# Antibody variants against a Streptomyces MafI family immunity protein

The site on this Streptomyces MafI family immunity protein poses a problem of mixed chemistry. Its helices expose leucines and aromatic rings right beside charged groups, and the adjoining loops add histidine, methionine, proline and further acids. An antibody has to cover the greasy surface without leaving the polar groups around it stripped of water and short of partners.

Target sequence: MTHDRAALAASWKRTRTHLDSARAYFAPLPGIDLSTTTEFLDHNELGLAFDCMVHLADDLGLPLDFWRHMDRAAREMRLYSDEPHMPHREAAASCRRHLAAASERD

Starting Fv, heavy and light variable domains: VH: QITLKESGPTLVKPTQTLTLTCTVSGFSLTSHYMNWIRQPPGKALEWLGVIYLFGKKYYNAAFMSRLTITKDNSKNQVVLTMNNMDPVDTATYYCARFIEVNNFLVIDYWGQGTLVTVSS VL: DIQMTQSPSSLSASVGDRVTITCKASQDIEERLAWYQQKPGKAPKLLIYDADSLQTGVPDRFSGSGYGTDFTFTISSLQPEDIATYFCQQYRSFPPTFGQGTKLEIK

Computed backbone of the complex, before any changes:
């Protein structure tokens, strides 16, 4: 239990790295407001940052590598679940759909 | 510095619609999910529902047919509407905010609550 | 829904006493349990999250333990300002559910 804190912190760092890599794909796009996403990342609210980034990306047609980074973050945070009412479930499902669609285009 | 304040009527008649407003300061509604919870006198707290950042709502199944939660980010307000009130709905009503801890949502700040009495 | 059974419902103790309150979940919630303090006429205050993690600014005489279904909240040395109702809340699954509360009084 107490040993889990070091493993948890390492997990957070890996998740943050995946989300930072995905966030970089927004930089060249005009009109994208990252202030909310950045605030979540700064406060280590990584699931909320994930939700925000999926929402922002929904209609942008971002490339496969963006969705691969998002998928890695979702796996690290264990967001893929069949149980109803799990936090972040809708964003995780959307991420999977986008990943599949981006994979077909490439 | 972070405050949440519930306001609205303290007395409603059976069958009437309750509307409560939660006004927040010290944080933005664009960055936190917001909850409503109630406590009937002498009973445990009951979670009513949550509104997510982008307006998605989840309601407790026991209340979902009567419940609406809305928000106005620019006014820092979250609104609870509960139809067809009954004396058993007499309770103290709280708004509260979630923070995320390890991918789960925990309540960190509550309003002080407002007592709503439903009586003829 | 996950039921939370809290005990005792009320407790009377002297300043300096060790106070223990328990919560039991009807199914495994891992460590996803919070403890709150509520003084009369005031907003509830988060004391402990994830069963044993102390919220910032909370005195270290407060502690929690447990995993799975059985959880304990402890005040190591009761102070006069600790008069309040204490309740647990699980956040492993929606809907979040709460213990009935324990009203703590000073003898």

All structures and outcomes here are computed, so the verdicts describe predicted interface quality and rest on no experiment. Numbering runs sequentially along each chain. Antibody residues are marked heavy or light, and unmarked residues belong to the target. Each mutant is made from, and compared with, the best design so far, which I call the parent.

In the starting model, heavy S31 and heavy L53 lie against F40, heavy F54 covers C52 and H55, and heavy Y33 meets L48 and D51. CDR-H3 reaches across much of the site, with heavy E100 hydrogen bonded to H88 and to the backbone of G47 and L48, and its neighbours touching L8, W12, M77 and P87. CDR-H2 also reaches H85 and E90, while the light chain contacts R5 and H85.

1. Heavy K56N, in CDR-H2, scores below the parent. The lysine lies against E90, where its long chain can pack while holding a positive charge near the acid. Asparagine is shorter and neutral, and the prediction gives it no reliable placement. Lost reach or lost charge is a reasonable inference, though this substitution cannot separate them. The lysine stays.

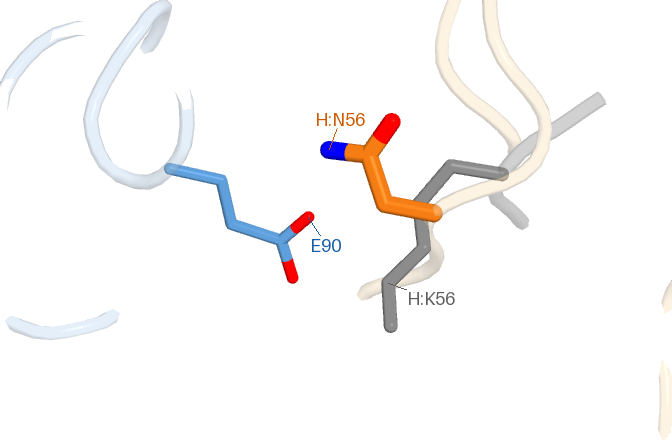
Heavy K56N beside E90, with the old side chain in gray, the new one in orange and the target in blue. In every panel, a dashed line is a polar contact in that particular model; the text follows the consensus of the predictions, so the two can differ.

2. Heavy L105V, in CDR-H3, also scores below the parent and is dropped. The leucine rests on the ring of P87, in a target loop. Valine is still hydrophobic, but it is a carbon shorter and branches next to the backbone, so it may fall short of the proline. That remains a guess, because the mutant's geometry is too uncertain to read contacts from.

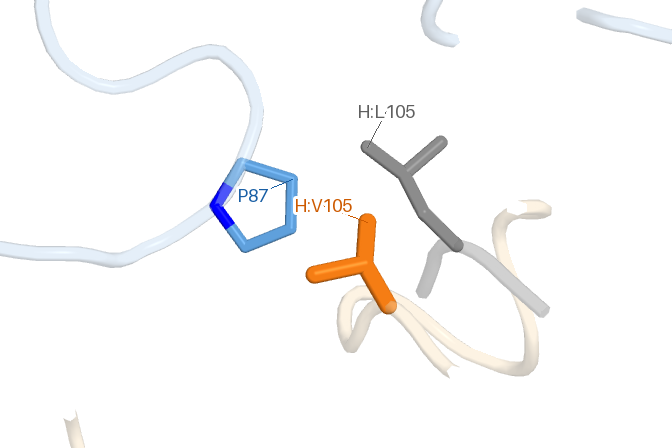
Heavy L105V shown with P87.

3. With heavy L105F, at the same position, the mutant scores far above the parent. Phenylalanine keeps the contact with P87 and extends it to L48 and H88, bridging a target helix and the nearby loop. The broad, flat ring probably fills a space that leucine only partly occupies. The surroundings respond too: heavy F104 now lies on P87, heavy E100 gains a hydrogen bond to the L46 backbone, and heavy Y58 gains one to H85. This mutant becomes the parent.

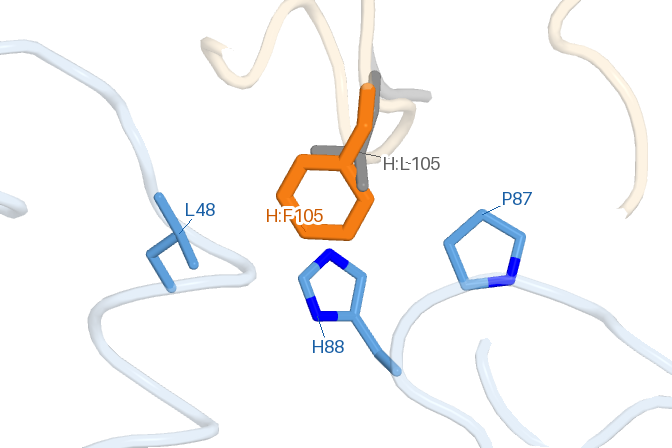
Heavy L105F with L48, P87 and H88.

4. Light F94L, in CDR-L3, scores above the parent and is carried forward. The phenylalanine packs against H85, and the two residues share a main-chain hydrogen bond. Leucine preserves the packing, but that bond disappears, as does the one from heavy Y58 to H85. A smaller aliphatic group may sit more comfortably against the histidine, but the visible changes are losses, and they do not explain the gain.

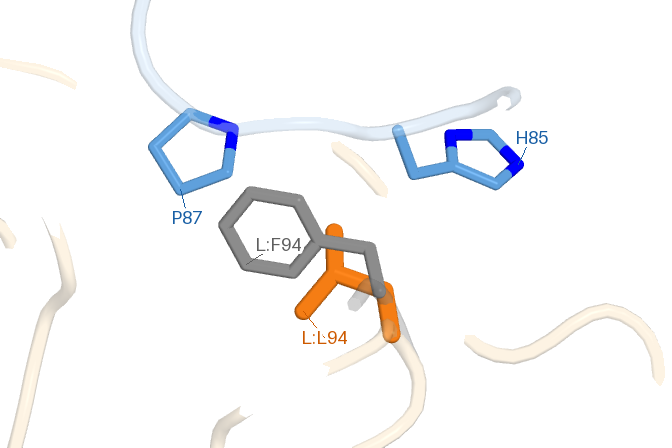
Light F94L alongside H85 and P87.

5. Light D52P, in CDR-L2, scores about level with the parent. Although the aspartate forms a salt bridge with R5 in the starting model, it has no persistent target contact in the present parent, and neither does the proline. Removing a charge and constraining the backbone at no evident cost suggests that little depends on this side chain. The parent keeps its aspartate.

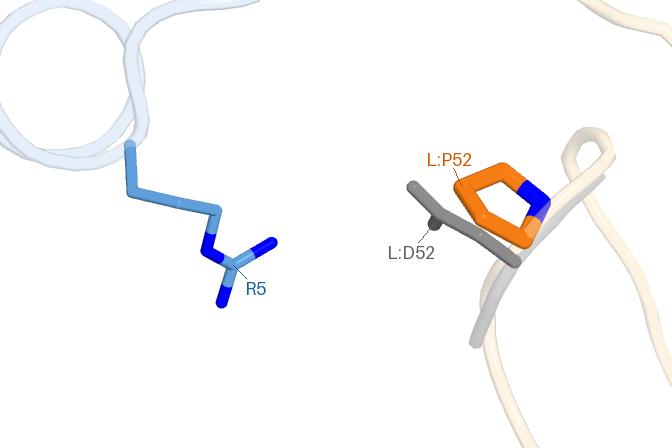
Light D52P shown with R5.

6. The CDR-H3 substitution heavy N102W scores below the parent. Asparagine hydrogen bonds to W12, whereas tryptophan gives up that bond and spreads over L8, A9 and W12. The neighbours rearrange: heavy N103 stops packing against M77, settles on W12 and bonds to H88, while heavy F104 loses M86. A hydrogen bond involving backbone also appears between light D50 and R5. My reading is that the added surface does not repay the lost polar contact and the disturbance along the loop. The asparagine is retained.

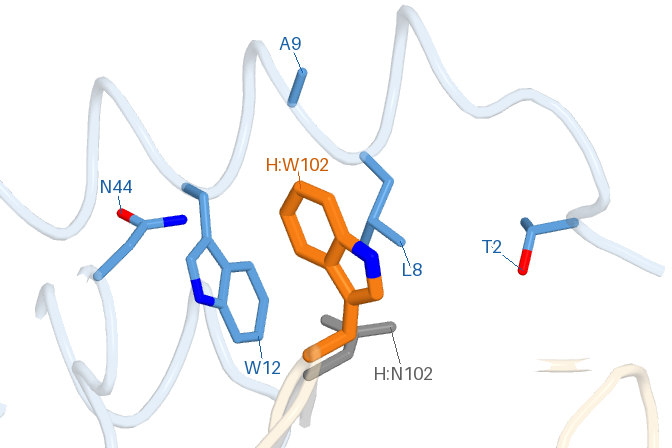
Heavy N102W with T2, L8, A9, W12 and N44.

7. Light R92K, in CDR-L3, scores below the parent and is set aside. The arginine forms a salt bridge with E83 and lies along M86, both in target loop structure. Lysine carries the same charge, yet it makes no bridge and only grazes M86. Charge alone therefore seems insufficient, and the longer reach and forked guanidinium of arginine are probably what engage the carboxylate.

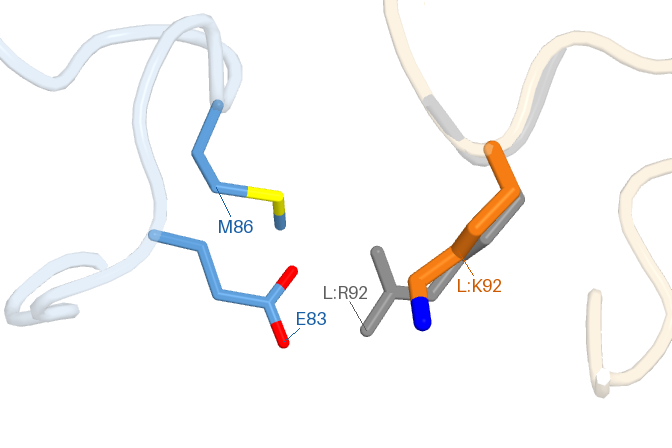
Light R92K with E83 and M86.

8. For light R92V, the score again falls below the parent's. The salt bridge to E83 and the packing on M86 give way to a marginal touch on P87. A short, branched hydrocarbon cannot pair with an acid, and it presumably lacks the length to make up for that by packing. The parent is unchanged.

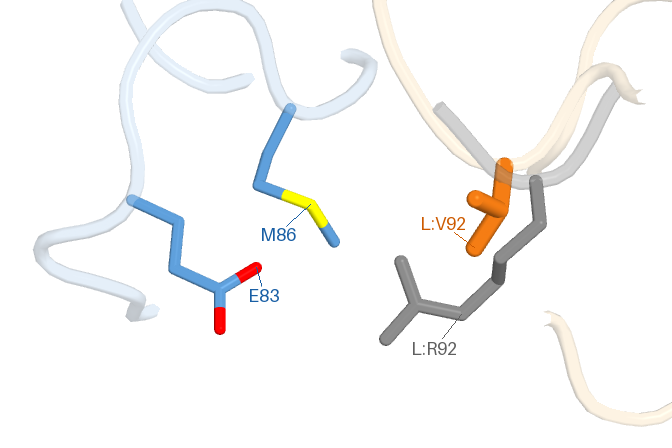
Light R92V shown with E83 and M86.

9. Light R92M likewise scores below the parent, so arginine remains. Methionine is long and flexible, a fair imitation of the arginine stem without its charged head. It cannot bridge to E83, and it makes only glancing contact with M86. This suggests that the pairing with E83 may also be what holds the arginine stem against M86.

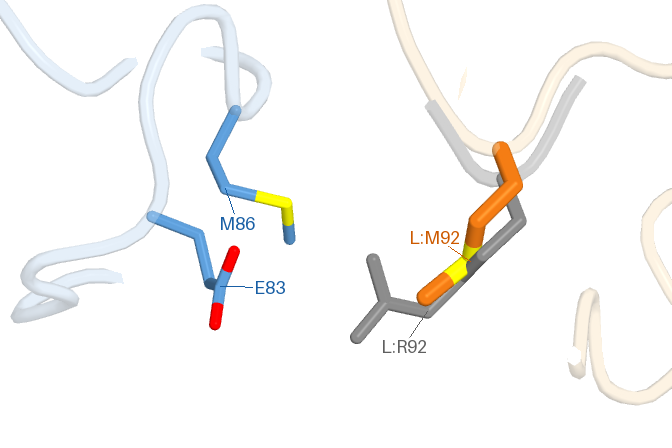
Light R92M in a view that includes E83 and M86.

10. Heavy Y58H, in CDR-H2, scores much the same as the parent. Tyrosine packs against H85 and hydrogen bonds to E90. Histidine keeps the packing but directs its hydrogen bond to H85 itself. It looks like an even exchange, with either polar ring able to cover the target histidine and find a partner nearby. The substitution is not taken forward.

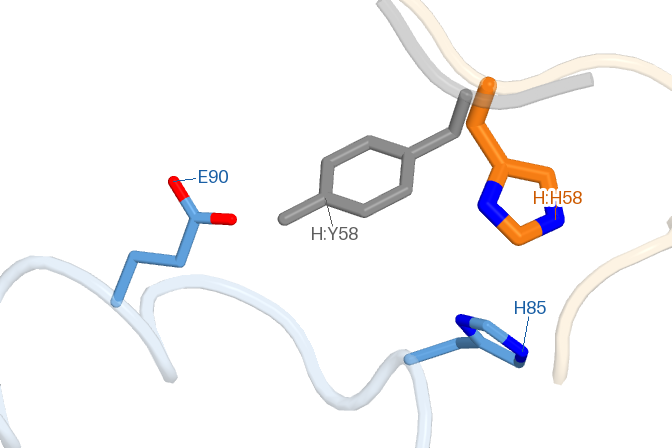
Heavy Y58H with H85 and E90.

11. In CDR-H1, heavy Y33I scores above the parent and replaces it. Tyrosine lies on L48 and hydrogen bonds to D51, while isoleucine has no such bond and scarcely reaches L48. The contact that is gained lies elsewhere, where heavy N102 now packs against W12. Removing a bulky ring might let CDR-H3 seat itself better, but the local contacts do not account for the improvement.

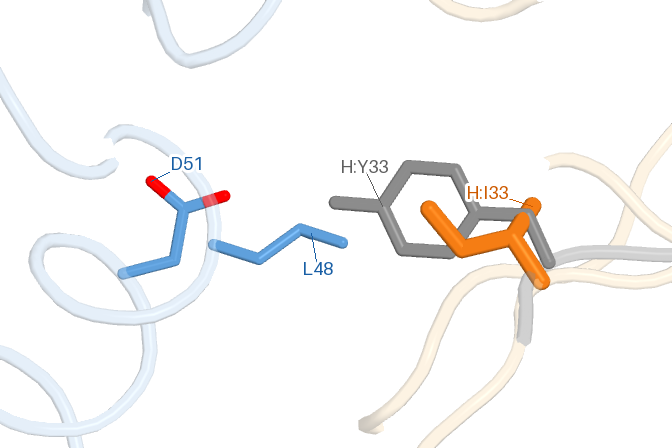
Heavy Y33I shown with L48 and D51.

12. Light R92H scores below the new parent and is discarded. In this background the arginine still forms its salt bridge with E83, whereas histidine finds no lasting contact with the target. Imidazole is shorter and mostly uncharged at neutral pH. As with lysine, valine and methionine, the lower score accompanies the loss of the E83 bridge, which makes that loss the likeliest common cause.

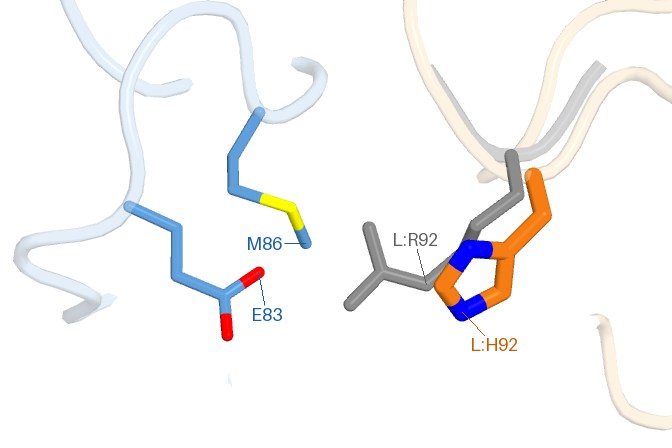
Light R92H together with E83 and M86.

13. Heavy F105R, in CDR-H3, scores far below the parent. The phenylalanine sits against L48, P87 and H88, and with arginine the model settles on no trustworthy arrangement. The probable difficulty is putting a strongly hydrated charge against a largely nonpolar patch. The acidic D51 is in the vicinity, but nothing indicates that it compensates. Phenylalanine stays.

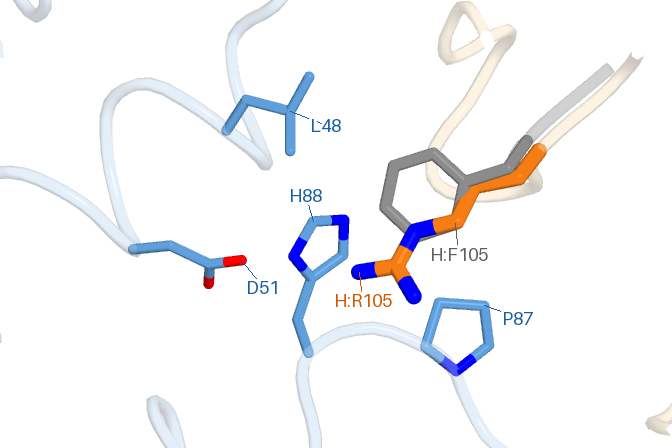
Heavy F105R with L48, D51, P87 and H88.

14. Heavy T30D, in CDR-H1, leaves the score essentially unchanged. Threonine and aspartate both just brush T36, as expected of a position at the rim, where a new charge can probably stay in water. Heavy N103 picks up a hydrogen bond to the M77 backbone, without any clear benefit overall. The parent keeps its threonine.

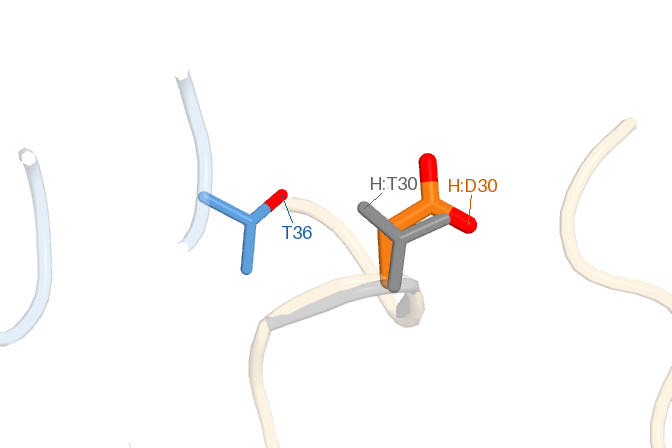
Heavy T30D shown with T36.

15. Light S53Y, in CDR-L2, scores on a par with the parent. Serine hardly reaches R5, while tyrosine packs against it. Aromatic rings often lie favorably on arginine, but here the benefit may be offset by the cost of fixing two mobile side chains in place. The substitution is not adopted.

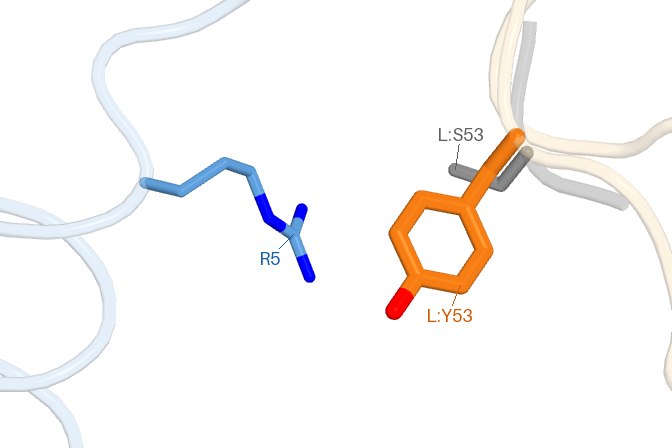
Light S53Y alongside R5.

16. The mutant carrying heavy F105M scores below the parent. Methionine holds on to L48 but loses the contacts that phenylalanine makes with P87 and H88. Elsewhere, heavy I33 closes onto L48, heavy N103 bonds to the M77 backbone, and heavy S31 trades its packing on F40 for a hydrogen bond to E39. These adjustments do not make up the difference. Taken with leucine, valine and arginine, the result suggests that this patch needs the breadth of a ring as well as hydrophobicity. The parent stands.

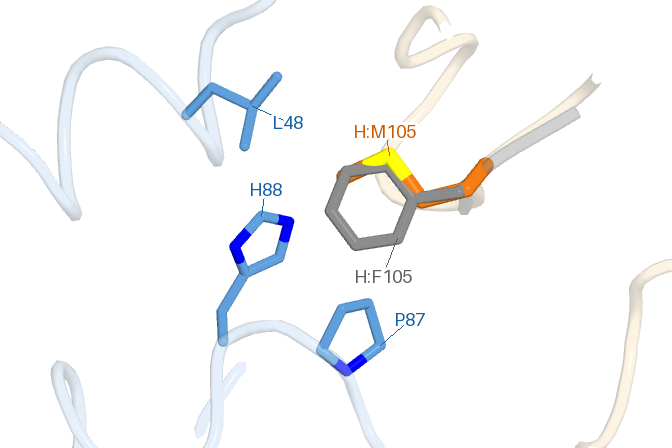
Heavy F105M with L48, P87 and H88.

The best design overall is mutant 11, which combines heavy L105F, light F94L and heavy Y33I. It scores far above the starting Fv, and its interface is predicted with confidence.

Its sequence is: VH: QITLKESGPTLVKPTQTLTLTCTVSGFSLTSHIMNWIRQPPGKALEWLGVIYLFGKKYYNAAFMSRLTITKDNSKNQVVLTMNNMDPVDTATYYCARFIEVNNFFVIDYWGQGTLVTVSS VL: DIQMTQSPSSLSASVGDRVTITCKASQDIEERLAWYQQKPGKAPKLLIYDADSLQTGVPDRFSGSGYGTDFTFTISSLQPEDIATYFCQQYRSLPPTFGQGTKLEIK

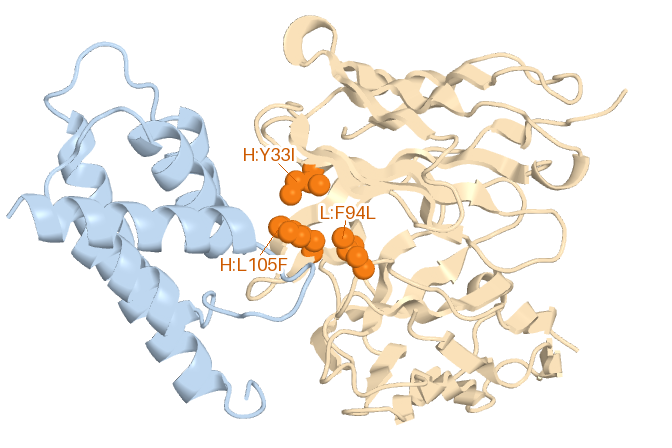
The whole final complex, with the target in pale blue, the antibody in pale orange and the side chains of heavy Y33I, heavy L105F and light F94L as orange spheres.

What the predictions favor most clearly is a broad, nonpolar ring at heavy 105, spanning L48, P87 and H88. Phenylalanine gives the largest gain of the series, aliphatic and sulfur-containing chains do less well, and arginine does far worse. Around that centre, the models prefer particular polar side chains: arginine at light 92 to pair with E83, lysine at heavy 56, which forms a salt bridge with E90 in the best design, and a compact asparagine at heavy 102 to bond with W12. At heavy 33 and light 94, isoleucine and leucine respectively are favored over the original aromatics, for reasons the contacts leave open.

Other parts of the modelled interface are never varied, so their importance is inferred from structure alone. Heavy E100 hydrogen bonds to H88 and the backbone from L46 to L48, heavy F104 covers M86 and P87, and heavy N103 lies against M77. Heavy S31, heavy L53 and heavy F54 cover the helical surface at F40, C52 and H55. Heavy 30, heavy 58, light 52 and light 53 each tolerate the substitution tried there without gaining from it.

The predictions argue against shrinking or charging heavy 105, swapping heavy K56 for a short neutral residue, replacing light R92 even with lysine, and putting a bulky ring at heavy 102. Extra contact does not by itself improve predicted binding to this target. The favored binder fits an aromatic ring to the central patch and meets the flanking acids with basic side chains long enough to reach them.